# Recognizing a loop of acylphosphatase with a nanobody

A phenylalanine sits next to a proline on a loop of bacterial acylphosphatase, offering an aromatic ring for a binder to gather around. This enzyme is the target, and the binder is a nanobody of 117 residues.

Target sequence: MENNQITVHGRVQGVGFRAATKQIAEQIGVSGWVKNQPDGTVLIEAEGEHGKLQEFIKKIDEGPTPFSKVEALDVKNKSEMNNYKKFKVVQ

Starting binder: EVQLVESGGGLVQPGRSLTLSCAASGFDFRKASMGWYRQAPGKQRELVAAIRVTLIYYADSVKGRFTISRDNAKNSIYLQMNSLRPEDTALYYCAAWDRYLSDEDYWGQGTQVTVSS

Predicted starting complex, target first:
Amino acid sequence: MENNQITVHGRVQGVGFRAATKQIAEQIGVSGWVKNQPDGTVLIEAEGEHGKLQEFIKKIDEGPTPFSKVEALDVKNKSEMNNYKKFKVVQ
Amino acid sequence: EVQLVESGGGLVQPGRSLTLSCAASGFDFRKASMGWYRQAPGKQRELVAAIRVTLIYYADSVKGRFTISRDNAKNSIYLQMNSLRPEDTALYYCAAWDRYLSDEDYWGQGTQVTVSS
Repeated sequence: MENNQITVHGRVQGVGFRAATKQIAEQIGVSGWVKNQPDGTVLIEAEGEHGKLQEFIKKIDEGPTPFSKVEALDVKNKSEMNNYKKFKVVQ
Repeated sequence: EVQLVESGGGLVQPGRSLTLSCAASGFDFRKASMGWYRQAPGKQRELVAAIRVTLIYYADSVKGRFTISRDNAKNSIYLQMNSLRPEDTALYYCAAWDRYLSDEDYWGQGTQVTVSS
């Protein structure tokens, strides 16, 4: 079990990104949350098994919706677990 | 030149169905992103459903009720709208984005869907 904080840069707001991120997280089995940031990025905190988190990040990086364009991902592995039970959209 | 022509809008009662169509030309239809946006009076335009190759997206408000599909032979996408509600009333726009051609979206003129008793 790992916790990753992910900052997503690009055309990632107004293109269904947060809703699709929740759907992907639920399908793969990753918990946490996703929100829009005032600077135009999307912030994700994701918890899960290493292999599931790798699969999740790959799907996000590919652009989870047809109109999203991911230009960069900043991934930080956090040492502290929050033990989220589900994945939710914040805001 | 990119062209998107919508059809299929109309006035229907709540609980009924409509199918929207969008015929496309002027880009590589098989690889482009295509989808349906809607704009209700006084609201911002929102993405309702989208498709690129096998990648499909639905807004939560329409999930389970609307289905997007693509027919490559006809260069067309469709939106099957079931169990329509008054809040689905909006001008529905076909949109296209070819990430290899432009960073900007292409838009149709829109087709009106009105759900009212």

None of these binders has been made or assayed, so all structures and binding effects are predictions. Numbering runs sequentially along each chain and follows no antibody scheme.

At the start, the target's phenylalanine, F67, is surrounded by binder residues S33 of CDR1, A50 of CDR2, A95 and W97 of CDR3, and Y37 and L47 of the framework. The binder's S33 and R52 hydrogen-bond to the backbone of the neighboring proline, P66. Each step compares a variant with the template, meaning the best design so far.

## The P66 and F67 loop and its surroundings

In step 1, the changes L55->S and D105->F are predicted to reduce binding sharply. In the template, L55 of CDR2 lies along the target's P64, T65 and P66, while D105 of CDR3 forms a salt bridge with the target's R11. Serine offers the prolines little nonpolar surface, and phenylalanine cannot form a salt bridge. The variant has no reliable placement on the target, and either change could be responsible.

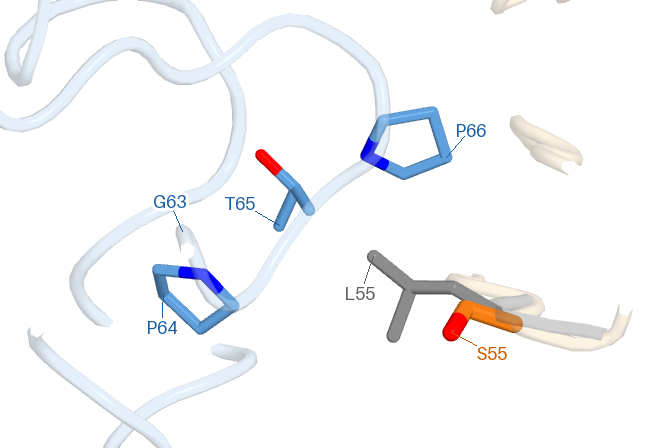
L55->S beside target residues P64, T65 and P66, with the old side chain in gray, the new one in orange and the target's residues in blue. Each close-up shows one of several predicted models, with close polar atoms joined by dashes; the discussion ignores those that don't recur across predictions.

Step 2, A50->L, is likely a major setback. The methyl group of the binder's A50 rests against the target's P66 and F67, and with leucine there, no dependable complex emerges. Both residues are nonpolar, so size is the probable problem: leucine would need space that the target's rings occupy.

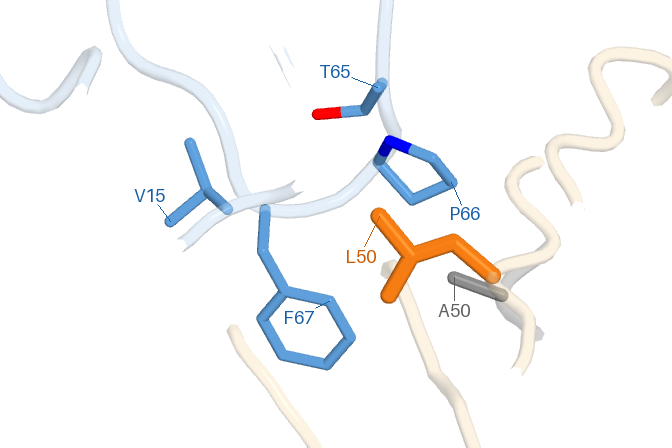
A50->L with the target's V15, T65, P66 and F67.

In comparison to the template, the binder carrying Y57->S in step 3 shows a large loss of predicted affinity. Y57 of CDR2 leans on the target's G16 and T65. Glycine leaves its backbone accessible to a broad, flat side chain, and serine is presumably too small to cover this surface, although its own contacts remain uncertain.

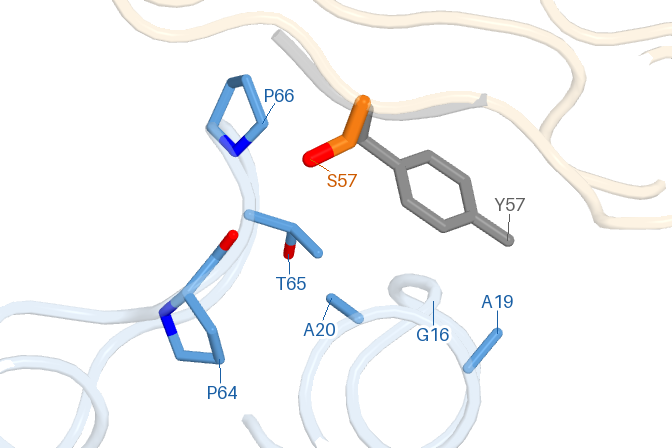
Y57->S near the target's G16, A19, A20 and T65.

Step 4, Y57->R, probably impairs binding severely. Arginine has the length to reach the target's G16 and T65, yet this variant also lacks a convincing bound arrangement. Together with the serine result, this suggests that the patch prefers a neutral aromatic ring and that reach alone is insufficient.

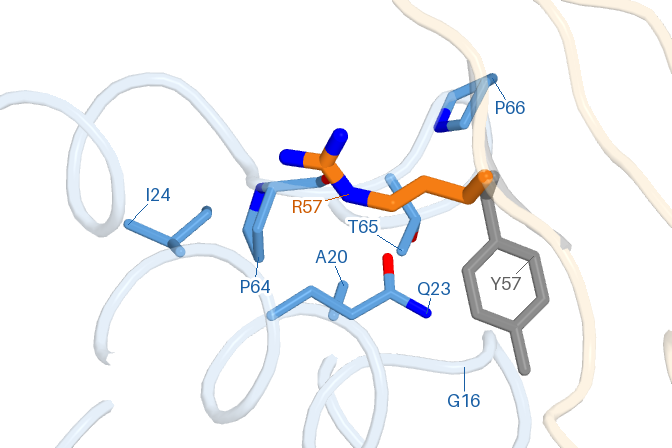
Y57->R near the target's G16, A20, Q23 and T65.

Step 5 modifies the binder through S33->T and G35->N, and its predicted affinity falls steeply. In the template's CDR1, S33 touches the target's P66 and F67 and bonds to the proline's backbone, while G35 only grazes F67. Both changes add bulk near that ring, so crowding is plausible, but there is no trustworthy structure to show it.

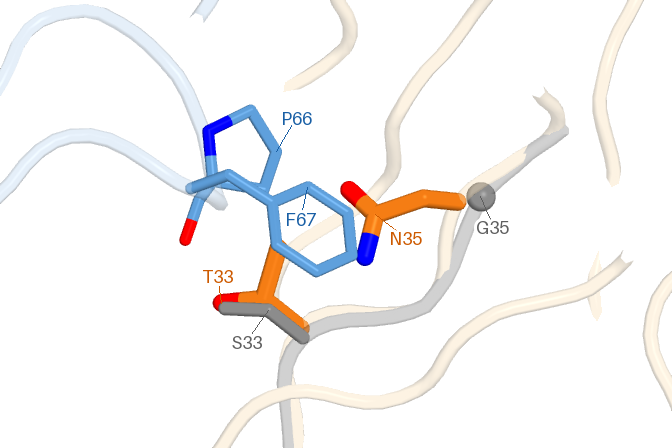
S33->T and G35->N beside the target's P66 and F67.

Carrying A50->Y, the binder of step 6 is expected to bind far worse than the template. Tyrosine might seem a natural partner for the target's P66 and F67, since aromatic rings often stack with both kinds of residue. Stacking needs room, however, and alanine already reaches them. The variant cannot be placed with confidence, which fits an overfilled pocket.

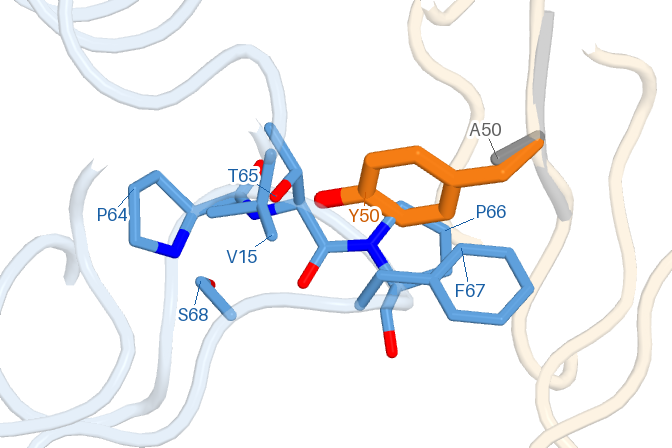
A50->Y among the target's V15, P66, F67 and S68.

In the binder of step 7, M34->Y and W97->D reduce predicted binding. The template's M34 hardly meets the target's F67, whereas W97 spreads across P66, F67, S68 and K69. Losing the broad tryptophan ring is the more obvious explanation, but the changes come together and the new geometry is unresolved.

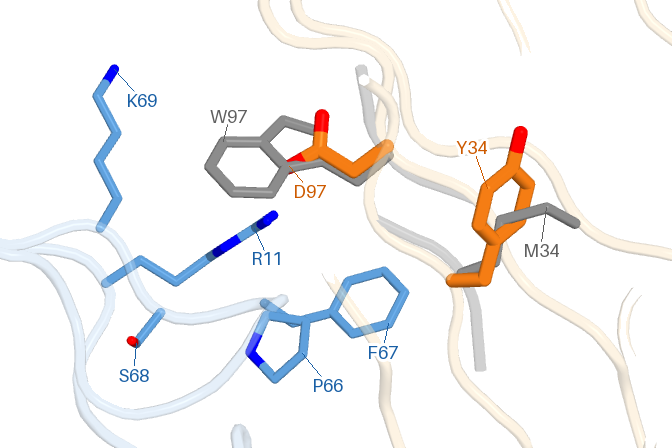
W97->D and M34->Y with the target's R11, P66, F67, S68 and K69.

## CDR3 and the basic edge at R11 and K69

Step 8, D103->N, is likely an improvement. D103 of CDR3 only brushes the target's K69, while asparagine settles against it and makes a backbone hydrogen bond. The binder's D105 also gains a salt bridge with K69. Removing an acid near a lysine may look unpromising, but the neutral amide seems to let this stretch of CDR3 sit more closely. This variant becomes the template.

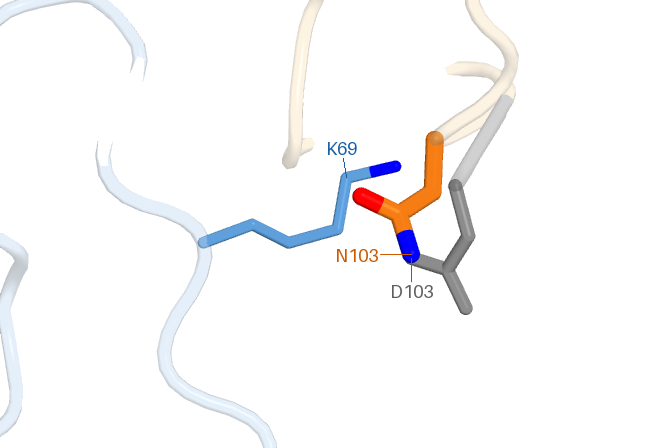
D103->N beside the target's K69.

Compared with the new template, the binder carrying M34->F and R99->K in step 9 shows essentially no change in computed affinity. Binder position 34 stays at the fringe of the target's F67. R99 hydrogen-bonds to the backbone of the target's E62, which lysine scarcely reaches. Unless the changes offset each other, that bond appears to contribute little. Neither change is kept.

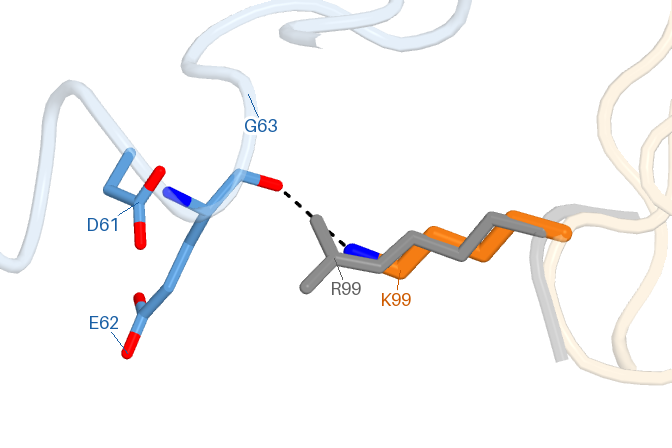
R99->K near the target's D61, E62 and G63.

Step 10, L55->G with W97->F, probably impairs binding greatly. In this template, L55 covers the target's T65 and P66, and W97 meets F67 and K69. Glycine removes one side chain and phenylalanine shrinks the other, leaving no well-defined complex. Lost nonpolar surface is a reasonable explanation, though its cost cannot be divided between the positions.

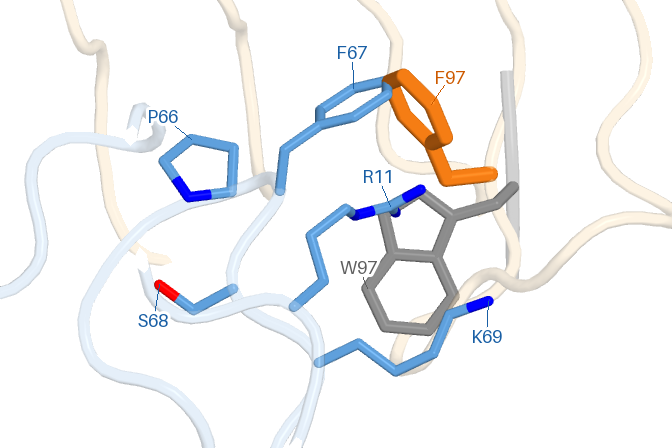
W97->F with the target's R11, F67, S68 and K69.

It is through D105->N that step 11 modifies the binder, and its predicted affinity rises strongly. Aspartate forms salt bridges with the target's R11 and K69, whereas asparagine hydrogen-bonds to R11 and lies against F67. A neutral amide is generally cheaper to withdraw from water than a carboxylate, which may matter so close to an aromatic ring.

The whole binder also shifts. Its Y37 gains a hydrogen bond to the backbone of the target's G14, and its Y57 leaves the target's V15 for the helix residues A19 and A20. The binder's R52 and R99 give up bonds to the target backbone at G63 and E62, respectively. The gain may owe as much to this reseating as to the amide itself. N105 joins N103 in the template.

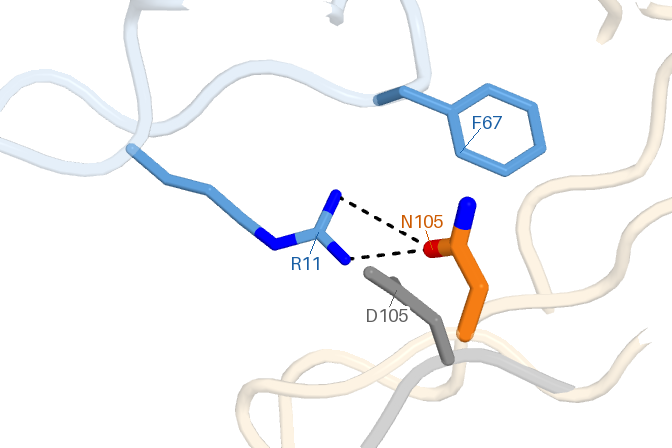
D105->N beside the target's R11 and F67.

Carrying M34->H and W97->D, the binder of step 12 is predicted to bind far worse than the template. Histidine, like methionine, makes only glancing contact with the target's F67. W97 spans the target's R11, F67, S68 and K69, while aspartate forms salt bridges with R11 and K69 and still touches F67. The binder's A95, however, loses contact with that ring. Charge pairing seems a poor substitute for tryptophan's surface, although the histidine may share the blame.

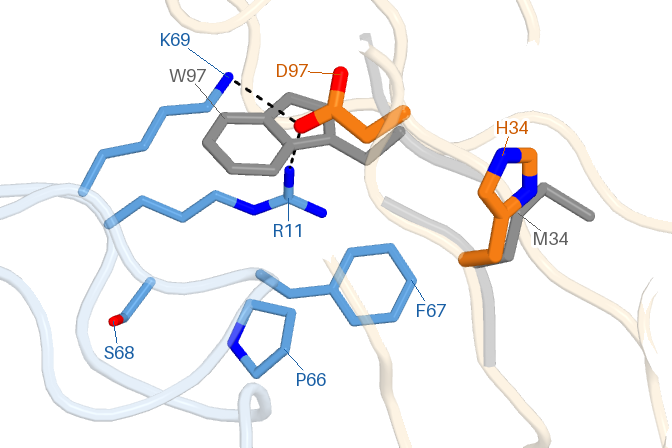
W97->D and M34->H with the target's R11, F67, S68 and K69.

In step 13, R99->Y does not appreciably alter predicted binding. The binder's R99 now just skims the target's S68 and K69, and tyrosine makes fuller contact with K69. That contact brings no evident benefit, suggesting that this position is peripheral. The template keeps arginine.

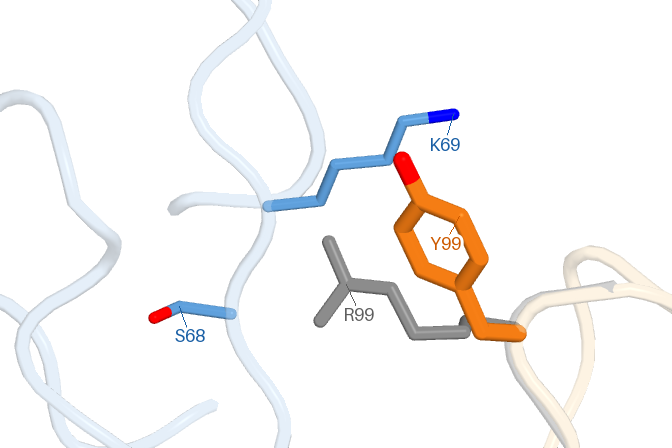
R99->Y near the target's S68 and K69.

## The pocket around F67

Step 14, A95->R with N103->Y, is likely a severe setback. The template's A95 touches the target's F67, and its N103 now makes a backbone hydrogen bond with R11. Arginine would bring a long, charged side chain into the pocket, near the target's own positive R11. This could explain why no credible complex forms in the prediction, but an effect of the tyrosine cannot be excluded.

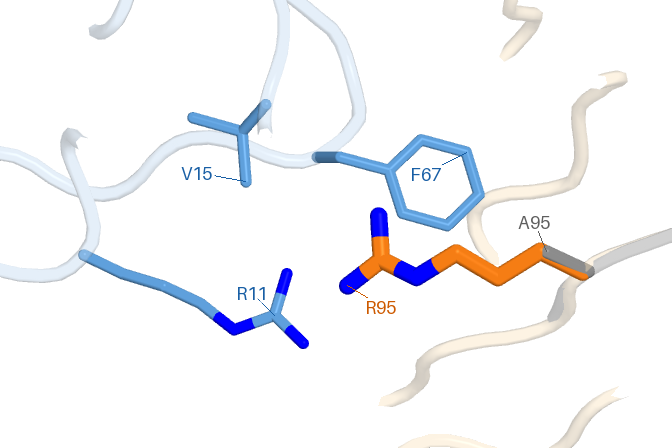
A95->R with the target's R11, V15 and F67.

Relative to the template, the binder carrying A50->F in step 15 shows a large loss of modelled affinity. A50 still meets the target's P66 and F67, and phenylalanine leaves the binder's placement in doubt. Since leucine and tyrosine fare similarly, the common factor appears to be volume, even after the binder has shifted.

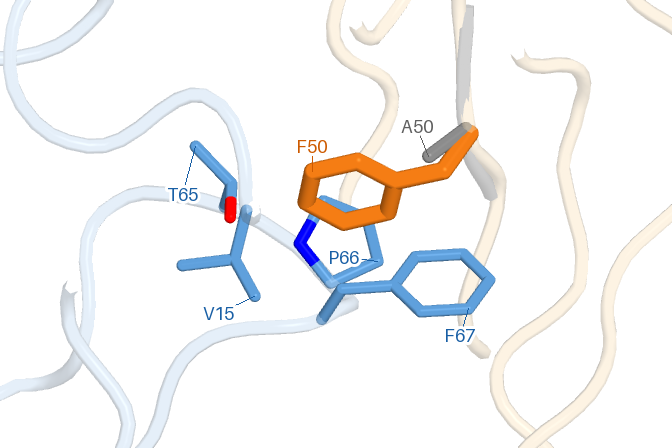
A50->F with the target's V15, T65, P66 and F67.

Step 16, S33->T, probably impairs binding. Threonine retains serine's contacts with the target's P66 and F67, including the backbone hydrogen bond, so the local contacts do not explain the loss. Elsewhere, the binder's L55 parts from the target's T65, and its Y57 from G16. The added methyl group may nudge the loop enough to loosen its fit against CDR2.

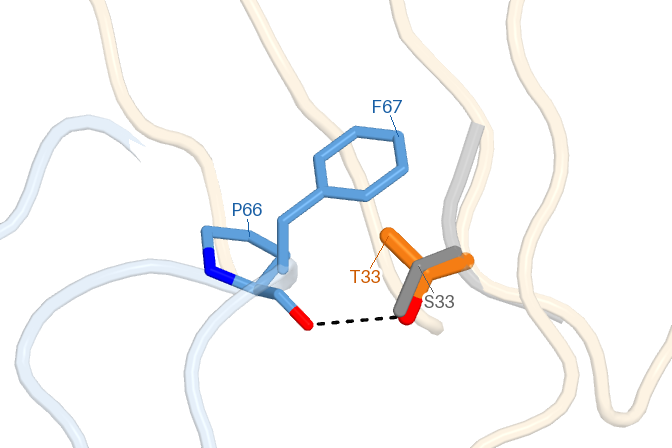
S33->T beside the target's P66 and F67.

## The CDR2 and CDR3 flanks

Step 17 alters the binder through L55->F and A59->L, and its predicted affinity rises. L55 touches the target's T65 and P66, and phenylalanine extends that contact to P64, plausibly because an aromatic face suits proline rings. A59 is marginally in contact with the target's Q23, and leucine only skirts Q23 and A19.

The gain comes despite some apparent costs. The binder's L47 loses the target's V15, its Y57 loses G16 and A19, and its D60 approaches the like-charged E26 of the target. The contacts point toward F55, but no variant separates the two changes. Both enter the template.

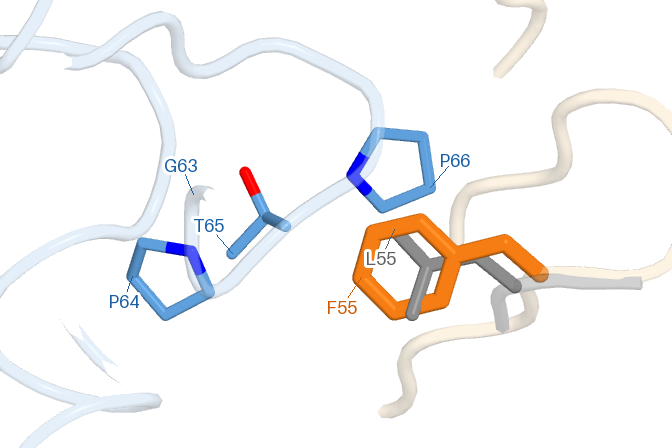
L55->F along the target's G63, P64, T65 and P66.

Carrying R52->L and Y58->W, the binder of step 18 is expected to bind much worse than the template. In CDR2, R52 rests on the target's P66 and bonds to its backbone, while Y58 makes a backbone hydrogen bond with the target's Q23. Leucine's side chain cannot donate a hydrogen bond, and tryptophan may disturb the fit near the helix. With the bound arrangement uncertain, both explanations remain open.

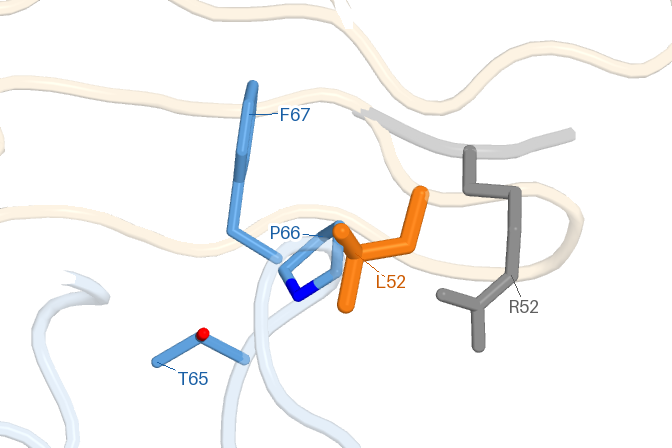
R52->L beside the target's T65, P66 and F67.

In step 19, N103->T leaves predicted binding about the same. Threonine preserves the backbone hydrogen bond with the target's R11. A main-chain interaction need not depend on the exact side chain, which may be why either neutral, polar residue serves. The template retains asparagine.

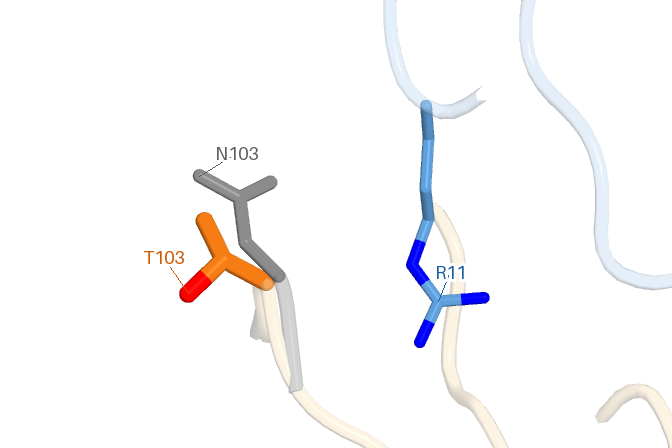
N103->T beside the target's R11.

## The interface as a whole

The best design is the variant from step 17, which carries L55->F, A59->L, D103->N and D105->N. It is predicted to bind far better than the starting binder, and its interface is modelled with confidence.

Final binder: EVQLVESGGGLVQPGRSLTLSCAASGFDFRKASMGWYRQAPGKQRELVAAIRVTFIYYLDSVKGRFTISRDNAKNSIYLQMNSLRPEDTALYYCAAWDRYLSNENYWGQGTQVTVSS

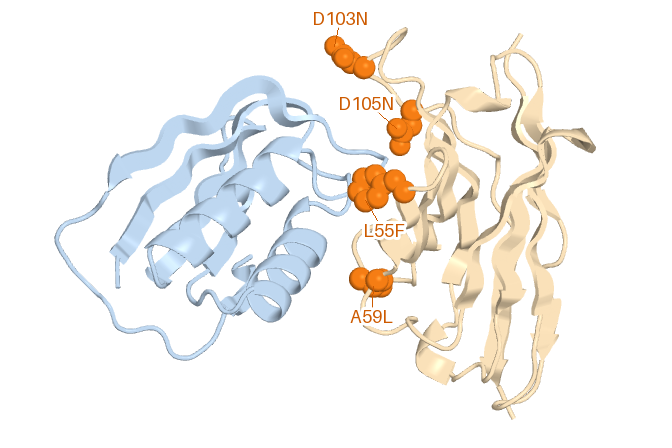
The final complex, with the target in pale blue, the binder in pale orange and the side chains that differ from the start as orange spheres.

Against this target, the predictions favor a binder that leaves room for P66 and F67 and surrounds them with broad side chains. The binder's pocket is lined by small residues, with serine at 33 and alanine at 50 and 95, and is completed by Y37, L47 and W97. Extra bulk is best avoided here: every larger residue tried at 50 is heavily disfavored, and even an added methyl at 33 has a predicted cost.

In CDR2, the favored binder has tyrosine at 57 against the target's A20 and T65, a large nonpolar residue at 55 along the prolines, and arginine at 52 to bond with the P66 backbone. Shrinking these side chains or W97 is disfavored, although the evidence for binder positions 52, 55, 95 and 97 comes only from paired changes.

Beside the target's R11 and K69, the predictions favor neutral polar residues over aspartate, with asparagine at binder position 105 and asparagine or threonine at 103, while position 99 is tolerant. Acids chosen simply to match the target's positive charges are best avoided at this edge, where a close fit around F67 appears to count for more than salt bridges.